User: I'm looking at ribosome maturation factor RimM from Bacteroidales, and a 66-residue minibinder meant to sit on it.
Target sequence: MILKSSVFPIGQVNKPHGVNGEMSFSFTSDIFDREAVPYFVFEIQGILVPFFLEEYRFKGSTTGLLKLEGVTTEEQARGFYGLTIYLPKKFLEKVETAEIELDYFAGFSLVDAEKGLLGVISEVDQTTENVLFVIPTKDDELLIPAGEEYIEDIDHEKKIIYVRLPEGLLDL
Starting binder sequence: QPYVLSEDSYQIAVQLYELARAGQIDRAIAYFREQAEDIDDIRDYAVLARLFLALLREARERERRQ

Structure prediction before any mutation:
Amino acid sequence: MILKSSVFPIGQVNKPHGVNGEMSFSFTSDIFDREAVPYFVFEIQGILVPFFLEEYRFKGSTTGLLKLEGVTTEEQARGFYGLTIYLPKKFLEKVETAEIELDYFAGFSLVDAEKGLLGVISEVDQTTENVLFVIPTKDDELLIPAGEEYIEDIDHEKKIIYVRLPEGLLDL
Amino acid sequence: QPYVLSEDSYQIAVQLYELARAGQIDRAIAYFREQAEDIDDIRDYAVLARLFLALLREARERERRQ
């Protein structure tokens, strides 16, 4: 059984589209596309019911067309008018971890506990097995490992990452 | 591609159908809500939930015609 406390809303169904059970929908989050989620959840007659995605496509930045498994007629699609689209909260945990660690840190200042300001991260290099902060210098680039063991704190408002690097790391 | 319920989920479907046939809709609702807590397979749950909703719809249709 799917509990109401285990889901969160991401949009709603607007209207049927055509005669084969396709429907238009609007959304406030594109997490369903980024995570390639297998199903949406709807509340029907007091019961949270999963419906597996057959296909969907975007029509605008916050709108799309949706095809659900087992919804094959306009009459069936009409039963979804105005229903809120839910996702299980467990889908958030995967996205939150991956997204925050990658592109988000471009533009942050990197400050070392002993050496002070190292510079501004221009990009996050992921071409190797190790994720690296890339900081331009006047002659070259400084490559700083983005390992969790080195990060002491992150100020998201001021866009600062505080690190404590091993003393010999920067001499390479 | 017909999805095949597990044996336990199939027995739940049979019981729901029998309760609905007997006109015992409140008991069918209580039975579904109780059994749904123990369904671990999300596809089995999806099938049983949709079957249950179809049975409710048909029962309400019969009441309106009377």
């Amino acid at each position: 059984m799917i509990l109401k406390s285990s889901v969160f809303p991401i949009g709603q169904v607007n209207k049927p589209h055509g005669v084969n059970g396709e429907m238009s929908f609007s959304f406030t989050s594109d997490i369903f596309d980024r995570e390639a989620v297998p199903y949406f959840v709807f509340e029907i007659q007091g019961i949270l019911v999963p419906f597996f995605l057959e296909e969907y496509r975007f029509k605008g930045s916050t709108t799309g067309l949706l095809k659900l498994e087992g919804v094959t007629t306009e009459e069936q699609a009409r039963g979804f008018y105005g229903l809120t689209i839910y996702l299980p909260k467990k889908f958030l945990e995967k996205v939150e971890t991956a997204e925050i660690e990658l592109d988000y840190f471009a533009g942050f200042s990197l400050v070392d506990a002993e050496k002070g300001l190292l510079g501004v991260i221009s990009e996050v290099d992921q071409t190797t097995e190790n994720v690296l902060f890339v900081i331009p210098t006047k002659d070259d680039e400084l490559l700083i490992p983005a390992g969790e063991e080195y990060i002491e704190d992150i100020d998201h408002e001021k866009k600062i990452i505080y690190v404590r690097l091993p003393e010999g790391l920067l001499d390479l | 591609q017909p999805y095949v319920l597990s044996e336990d989920s199939y027995q739940i479907a049979v019981q729901l159908y029998e309760l609905a046939r007997a006109g015992q809709i409140d008991r069918a609702i209580a039975y579904f809500r109780e059994q749904a807590e123990d369904i671990d397979d999300i596809r089995d749950y999806a099938v049983l939930a949709r079957l249950f909703l179809a049975l409710l719809r048909e029962a309400r249709e019969r009441e309106r015609r009377q």
Where does the binder sit?

Advisor: On a mostly greasy patch of the target: the strand residues Ile44 and Ile47 to Phe52, with Tyr39 beside them, Met1, Ile2, Gln45 and Gly46 in loops, and one acidic residue, Glu69. The binder meets it with helices 2 and 3. Every structure here is a computed model, and every effect I report rests on how a structure prediction model scores the interface, not on an experiment.

User: Start with Ala36→Lys + Ala46→Met. What do those positions do?

Advisor: In the baseline, binder Ala36 on helix 2 packs against target Met1 and shares a backbone-to-backbone H-bond with it. Ala46 on helix 3 rests on target Pro50. The pair scores below the baseline in the prediction, so neither swap is kept. Met46 adds contact with Phe52, but Lys36 keeps only its packing on Met1. Losing the backbone H-bond may be the cost.

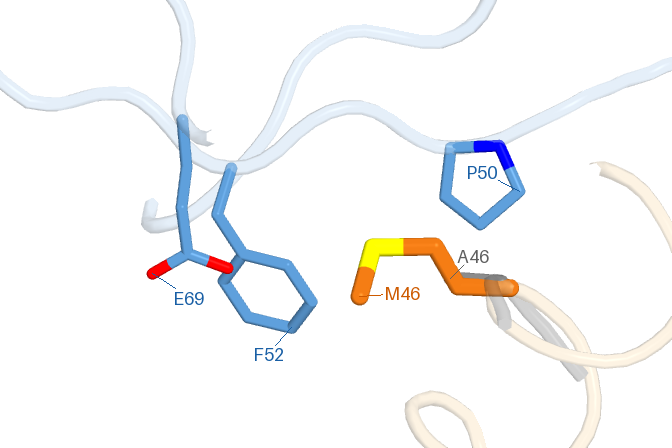
Ala46→Met, with the old side chain in gray, the new one in orange and target Pro50 and Phe52 in blue. Throughout, dashed lines are the polar contacts of just the one model drawn; the discussion ignores those that don't recur across predictions.

User: And Val14→Ala + Arg50→Gln?

Advisor: Val14, on helix 1, has no steady target contact. Binder Arg50, on helix 3, packs on target Phe51, and its side chain H-bonds to the backbone of Glu69. This design comes out ahead in the prediction and becomes the baseline, with Ala14 and Gln50. Gln50 still packs on Phe51 but now H-bonds to the backbone of target Pro50. A neutral polar side chain plausibly suits this spot, though the two swaps were not separated.

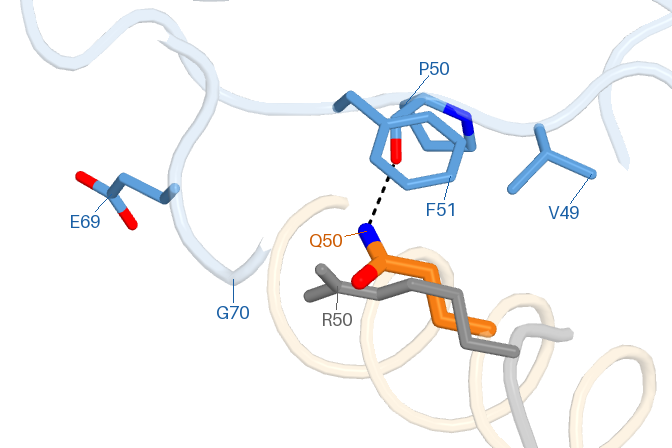
Arg50→Gln beside target Phe51, Pro50 and Glu69.

User: Next, Gln50→Val + Leu53→Ser. What is at stake?

Advisor: Gln50 has the contacts just described, and Leu53, further along helix 3, packs on target Ile44, Gln45, Ile47 and Val49. The predicted effect is close to nil, and the baseline stands. Val50 loses the H-bond but packs on Val49 and Phe51, while Ser53 keeps only Ile44 and Ile47. New H-bonds from binder Tyr45 and Arg60 to the target backbone may offset those losses.

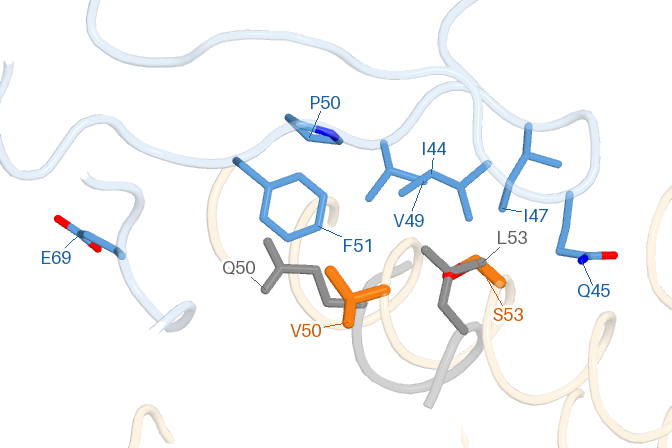
Gln50→Val + Leu53→Ser near target Ile44, Ile47, Val49 and Phe51.

User: What about Phe32→Tyr + Tyr45→Phe + Ala49→Leu?

Advisor: Phe32 on helix 2 packs on target Ile47. Tyr45 packs on Met1, Ile2 and Pro50 and H-bonds to the backbone of Leu48, and Ala49 sits on Val49. The predicted effect is strongly negative, so the baseline is unchanged. Tyr32 has no steady contact, Phe45 keeps its packing without the H-bond, and Leu49 gains Ile47. Ala36 also loses Met1 altogether. The larger Leu49 may crowd the helix, but the trio can't be untangled.

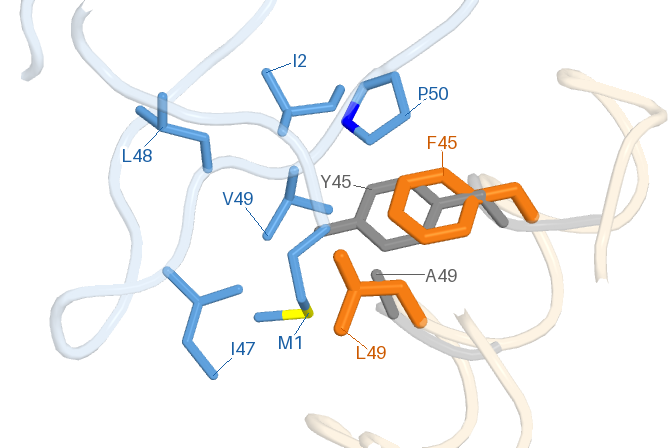
Tyr45→Phe + Ala49→Leu near target Met1, Ile2, Leu48 and Val49.

User: Then Arg43→Tyr + Gln50→Arg, which puts the original arginine back at 50?

Advisor: Arg43 on helix 3 packs on target Phe52 and forms a salt bridge with Glu69; Gln50 holds the backbone of Pro50. Together the swaps land far below the baseline in the prediction and are dropped. Tyr43 still packs on Phe52, and Arg50 on Phe51, but the salt bridge and the H-bond are both gone. An uncharged tyrosine cannot pair with Glu69, which probably hurts.

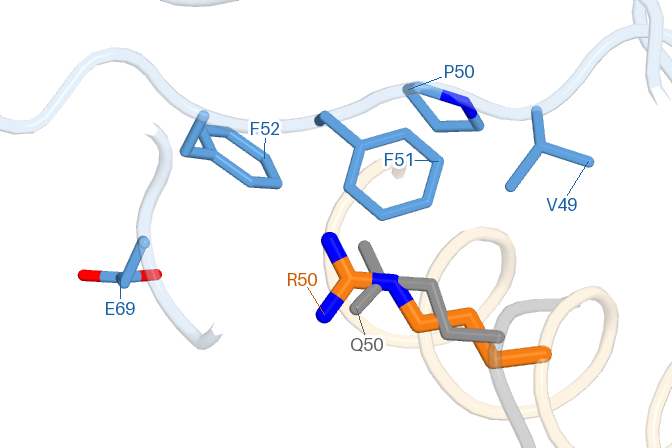
Gln50→Arg beside target Pro50, Phe51 and Glu69.

User: How about Ala36→Leu + Phe52→Leu?

Advisor: Ala36 has its packing and backbone H-bond at Met1, and binder Phe52 on helix 3 packs on target Ile47. The design falls behind in the prediction, and the baseline holds. Leu36 still packs on Met1 without the backbone H-bond, and Leu52 still reaches Ile47, but Phe32 no longer does. As with Lys36, a side chain larger than alanine may disturb the close approach to Met1.

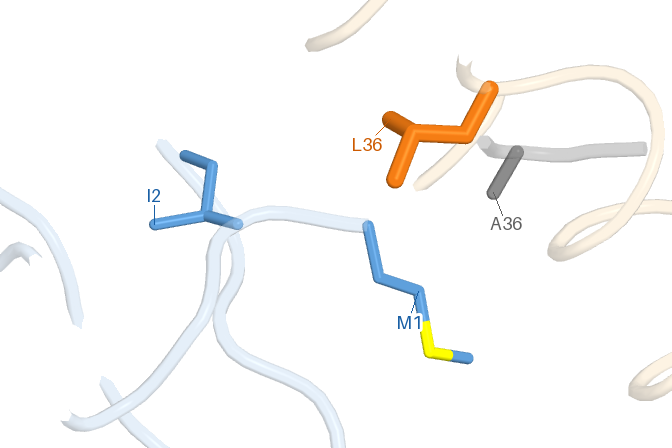
Ala36→Leu beside target Met1 and Ile2.

User: Phe32→Asp + Leu56→Pro?

Advisor: Phe32 packs on target Ile47, and Leu56, late in helix 3, packs on Gln45. The predicted effect is heavily negative; the baseline stays. The model doesn't settle on a reliable placement for the binder, so there are no new contacts to read. Either swap could plausibly be to blame: aspartate brings charge to a greasy neighbor, and proline tends to break helices.

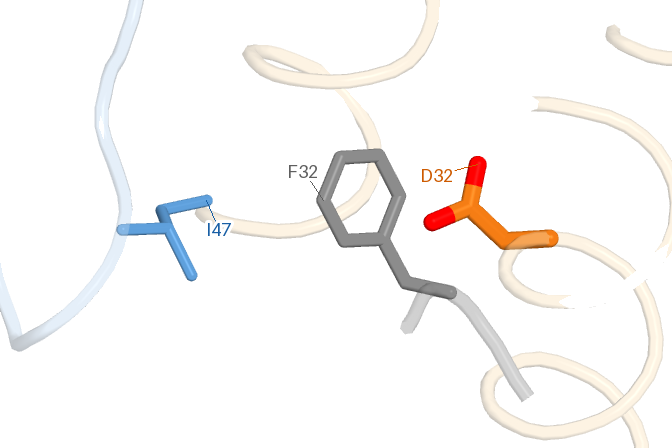
Phe32→Asp facing target Ile47.

User: Now Ala36→His + Ile42→Lys.

Advisor: Ala36 is the residue bonded to Met1 through its backbone, and Ile42, early in helix 3, packs on target Tyr39 and Pro50. This one scores far below the baseline in the prediction and goes no further. Again the modelled placement is too uncertain to interpret. Lysine's charge is likely a poor match for the nonpolar surface that isoleucine covers.

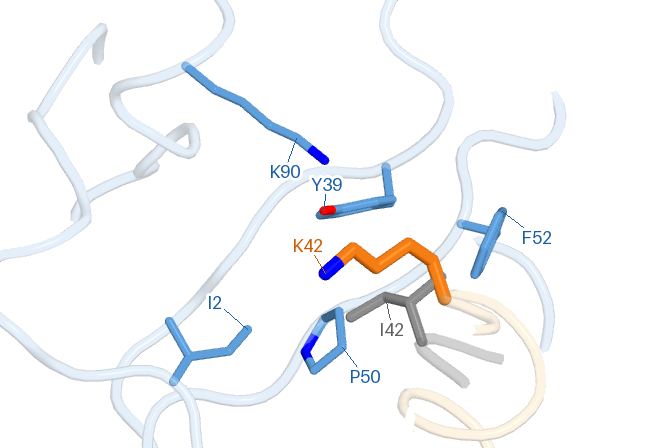
Ile42→Lys near target Tyr39, Pro50 and Phe52.

User: Phe32→Tyr comes up again, this time as Phe32→Tyr + Ala46→Asp.

Advisor: Phe32 packs on Ile47, and Ala46 now touches both Pro50 and Phe52 of the target. In the prediction, the pair comes out far behind, leaving the baseline as it was. Tyr32 keeps Ile47 and Asp46 keeps both its neighbors, yet Gln50 loses its H-bond to Pro50. The contact list barely explains so large a drop; a negative charge against two nonpolar residues is a likely contributor.

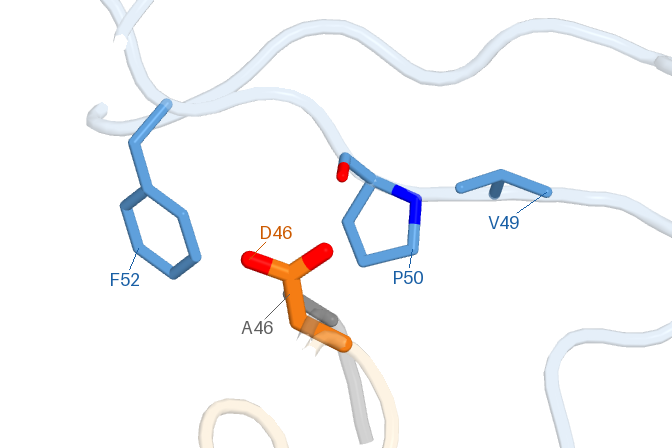
Ala46→Asp against target Pro50 and Phe52.

User: Arg33→Ser + Tyr45→Lys + Phe52→Lys?

Advisor: Arg33 on helix 2 only grazes target Met1, Gly46 and Ile47. Tyr45 covers Met1, Ile2 and Pro50 and H-bonds to the backbone of Leu48, while Phe52 packs on Ile47. The predicted effect is severely negative, and nothing is carried over. No dependable placement emerges. Two lysines replacing aromatic rings on a greasy surface would plausibly do this.

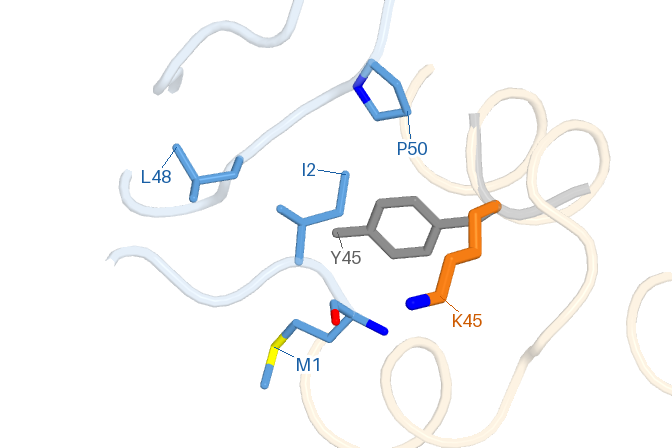
Tyr45→Lys, laid onto the earlier design's pose, near target Met1, Ile2, Leu48 and Pro50.

User: Arg33→Tyr + Leu53→Val?

Advisor: Arg33 has those grazing contacts, and Leu53 packs on Ile44, Gln45, Ile47 and Val49. This design scores above the baseline in the prediction and replaces it, so Tyr33 and Val53 carry forward. Tyr33 packs properly on Met1 and Ile47, and Val53 keeps all four of leucine's neighbors. An aromatic ring probably suits the greasy surface better than a charged arginine, though Val53 may contribute too.

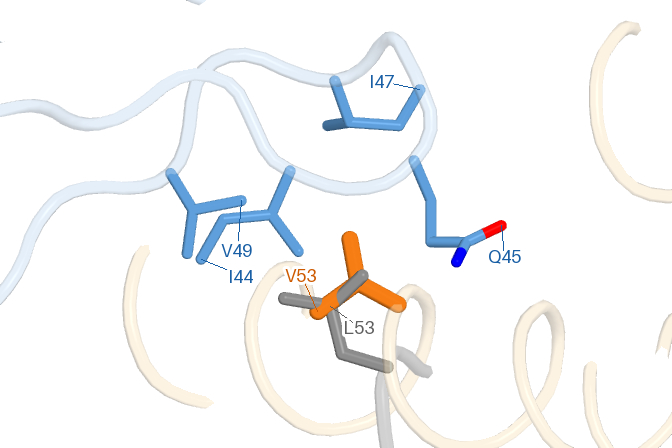
Leu53→Val among target Ile44, Gln45, Ile47 and Val49.

User: Ala46→Leu + Ala49→Trp?

Advisor: Ala46 sits against Pro50 and Phe52, and Ala49 against Val49. The pair comes out far behind the baseline in the prediction and is discarded. The model gives no trustworthy placement. Both alanines lie where helix 3 meets the strand, so the added bulk may simply not fit.

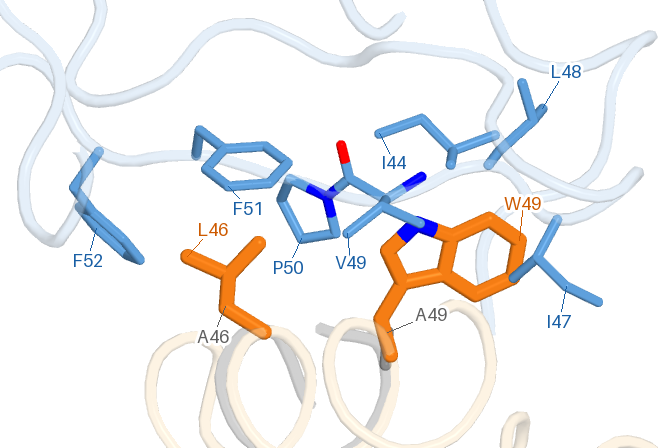
Ala46→Leu + Ala49→Trp, laid onto the earlier design's pose, near target Val49, Pro50 and Phe52.

User: Glu37→Arg + Ile42→Val + Arg57→Tyr?

Advisor: Glu37 on helix 2 packs on target Met1, Ile42 on Tyr39 and Phe52, and Arg57 skims Ile44 and Gln45. The predicted effect is negative, so the baseline remains. Arg37 now only brushes Met1, Tyr57 only Gln45, and Val42 keeps Tyr39 but loses Phe52. Valine is smaller than isoleucine and may cover less, but the three swaps share the result.

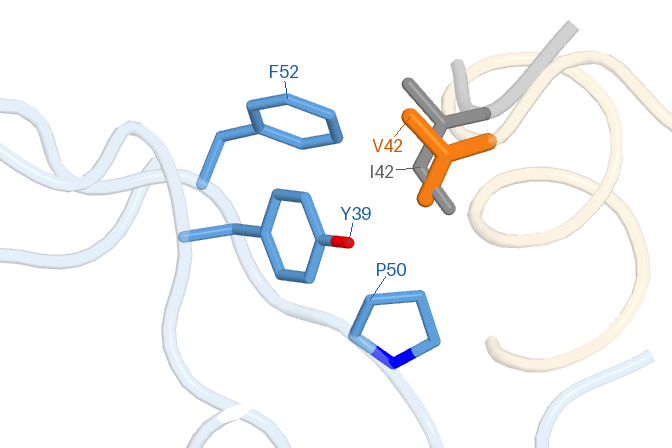
Ile42→Val near target Tyr39 and Phe52.

User: Ala28→Leu + Phe52→Tyr + Arg60→Lys?

Advisor: Ala28 on helix 2 has no steady target contact. Phe52 now touches Ile47 only lightly, and Arg60, near the end of helix 3, H-bonds to Gln45 and to its backbone. The design comes out ahead in the prediction, and all three swaps join the baseline. Tyr52 packs more firmly on Ile47, Lys60 keeps one H-bond to Gln45, and Phe32 gains Met1. Tyr45 loses its H-bond to Leu48. The firmer aromatic contact may help, but the credit can't be divided.

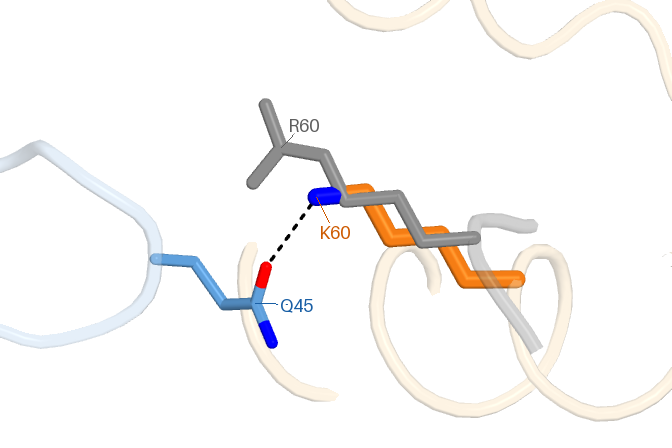
Arg60→Lys beside target Gln45.

User: Tyr33→Gln + Gln50→Leu?

Advisor: Tyr33 packs on Met1 and Ile47; Gln50 packs on Val49 and Phe51 and H-bonds to the backbone of Pro50. The pair scores below the baseline in the prediction and is set aside. Gln33 keeps only Met1, and Leu50 keeps only Phe51, without the H-bond. Nonpolar leucine cannot replace that H-bond, a plausible part of the loss.

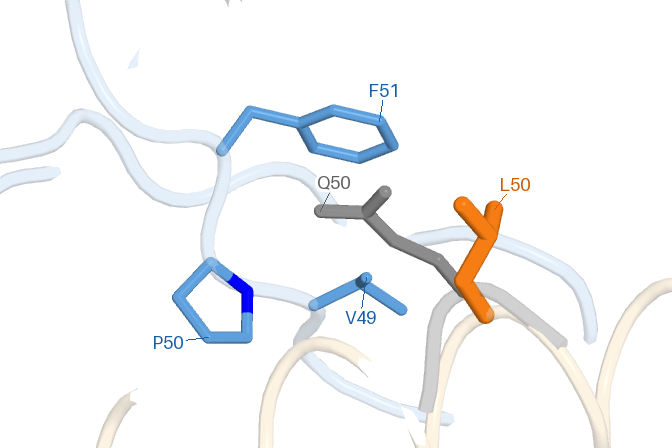
Gln50→Leu near target Val49, Pro50 and Phe51.

User: Arg43→Met + Tyr52→Leu?

Advisor: Arg43 packs on Phe52 and pairs with Glu69, and Tyr52 packs on Ile47. The predicted effect is strongly negative, and the baseline stays put. Met43 and Leu52 keep their packing, but the salt bridge is gone, Phe32 loses Met1 and Ile47, and Tyr33 loses Ile47. Methionine has no charge to offer Glu69, which likely matters.

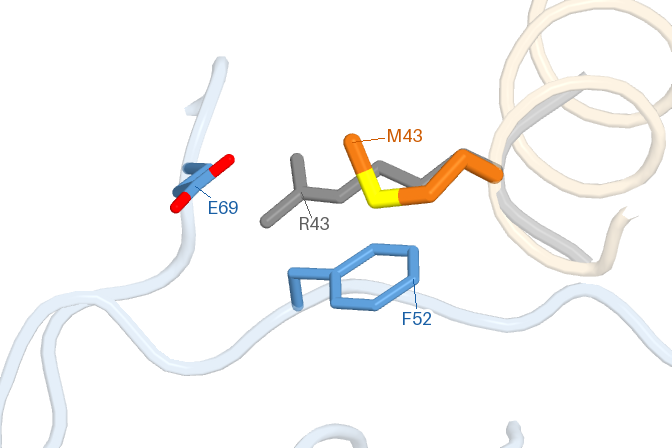
Arg43→Met near target Phe52 and Glu69.

User: Tyr45→Phe + Gln50→Met?

Advisor: Tyr45 packs on Met1, Ile2 and Pro50, while Gln50 has its packing and its H-bond to Pro50. Far below the baseline is where the prediction puts this design, so it is not adopted. Phe45 and Met50 keep all the packing, but the H-bond disappears and Ala46 loses Phe52. That missing H-bond may count, yet the contacts don't account for the size of the fall.

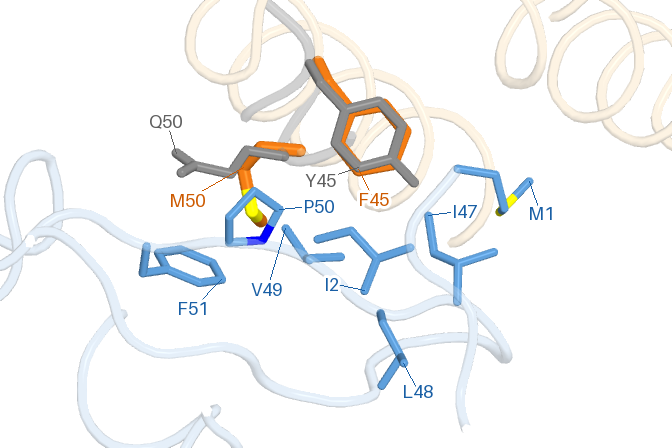
Tyr45→Phe + Gln50→Met near target Met1, Ile2, Pro50 and Phe51.

User: Ile42→Arg + Arg43→Ser?

Advisor: Ile42 packs on Tyr39, Pro50 and Phe52; Arg43 packs on Phe52 and pairs with Glu69. The predicted effect is sharply negative, and the baseline survives. The binder shifts on the target. Arg42 takes over the salt bridge with Glu69, but Ser43 has no steady contact, Phe32 loses Met1 and Ile47, and Ala36 loses its backbone H-bond. Moving the charge probably sacrifices the greasy cover that Ile42 gave.

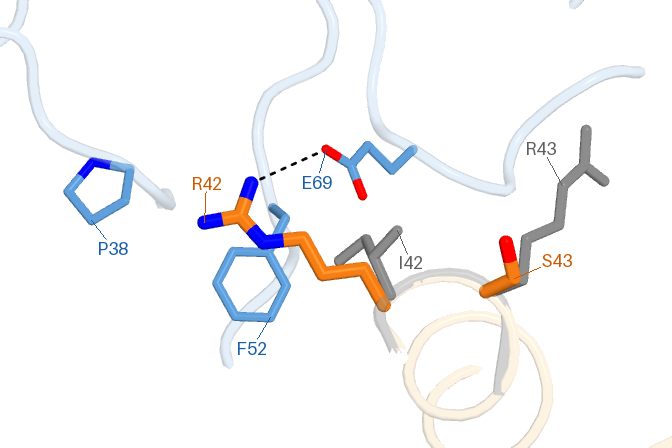
Ile42→Arg + Arg43→Ser, with the old binder laid onto the new pose, near target Phe52 and Glu69.

User: So which design ends up best?

Advisor: The baseline that took on Leu28, Tyr52 and Lys60, on top of Ala14, Tyr33, Gln50 and Val53. It scores far above the start in the prediction, with a confidently modelled interface, though whether it really binds is unknown.
Best design: QPYVLSEDSYQIAAQLYELARAGQIDRLIAYFYEQAEDIDDIRDYAVLAQLYVALLREAKERERRQ

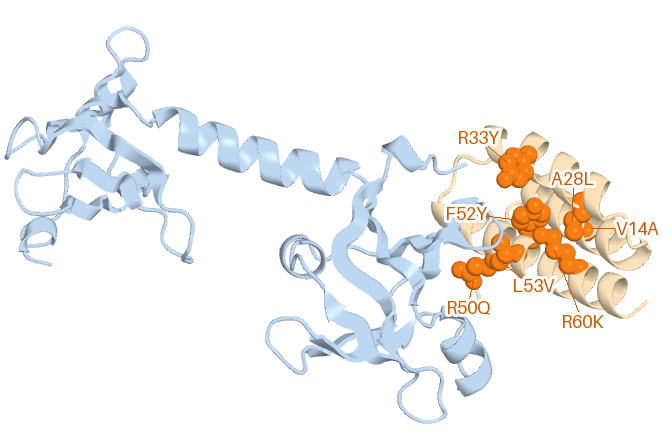
The whole complex, target in pale blue and binder in pale orange, with side chains that differ from the start as orange spheres.

User: What does this target want from a binder?

Advisor: The predictions favor a greasy, closely fitted face with a few well-placed polar groups. On helix 2, they favor aromatic residues at 32 and 33 over Met1 and Ile47, and a small alanine at 36, where lysine, leucine and histidine all came with losses. On helix 3, they favor isoleucine at 42, tyrosine at 45, an aromatic at 52, and alanines at 46 and 49, where every larger replacement sat in a losing design. Position 53 looks more tolerant: valine did well, and serine came with no clear change.

Two polar roles stand out. Arg43 pairs with Glu69, and all three of its replacements came with large predicted losses. Gln50 H-bonds to the backbone of Pro50; valine there roughly broke even, while arginine, leucine and methionine sat in designs that fell behind. Lys60 may help by holding Gln45.

What to avoid is charge against the greasy strand, bulk at the alanines, and probably proline within helix 3. Since every design combined swaps, these are patterns to test, not proven effects of single residues.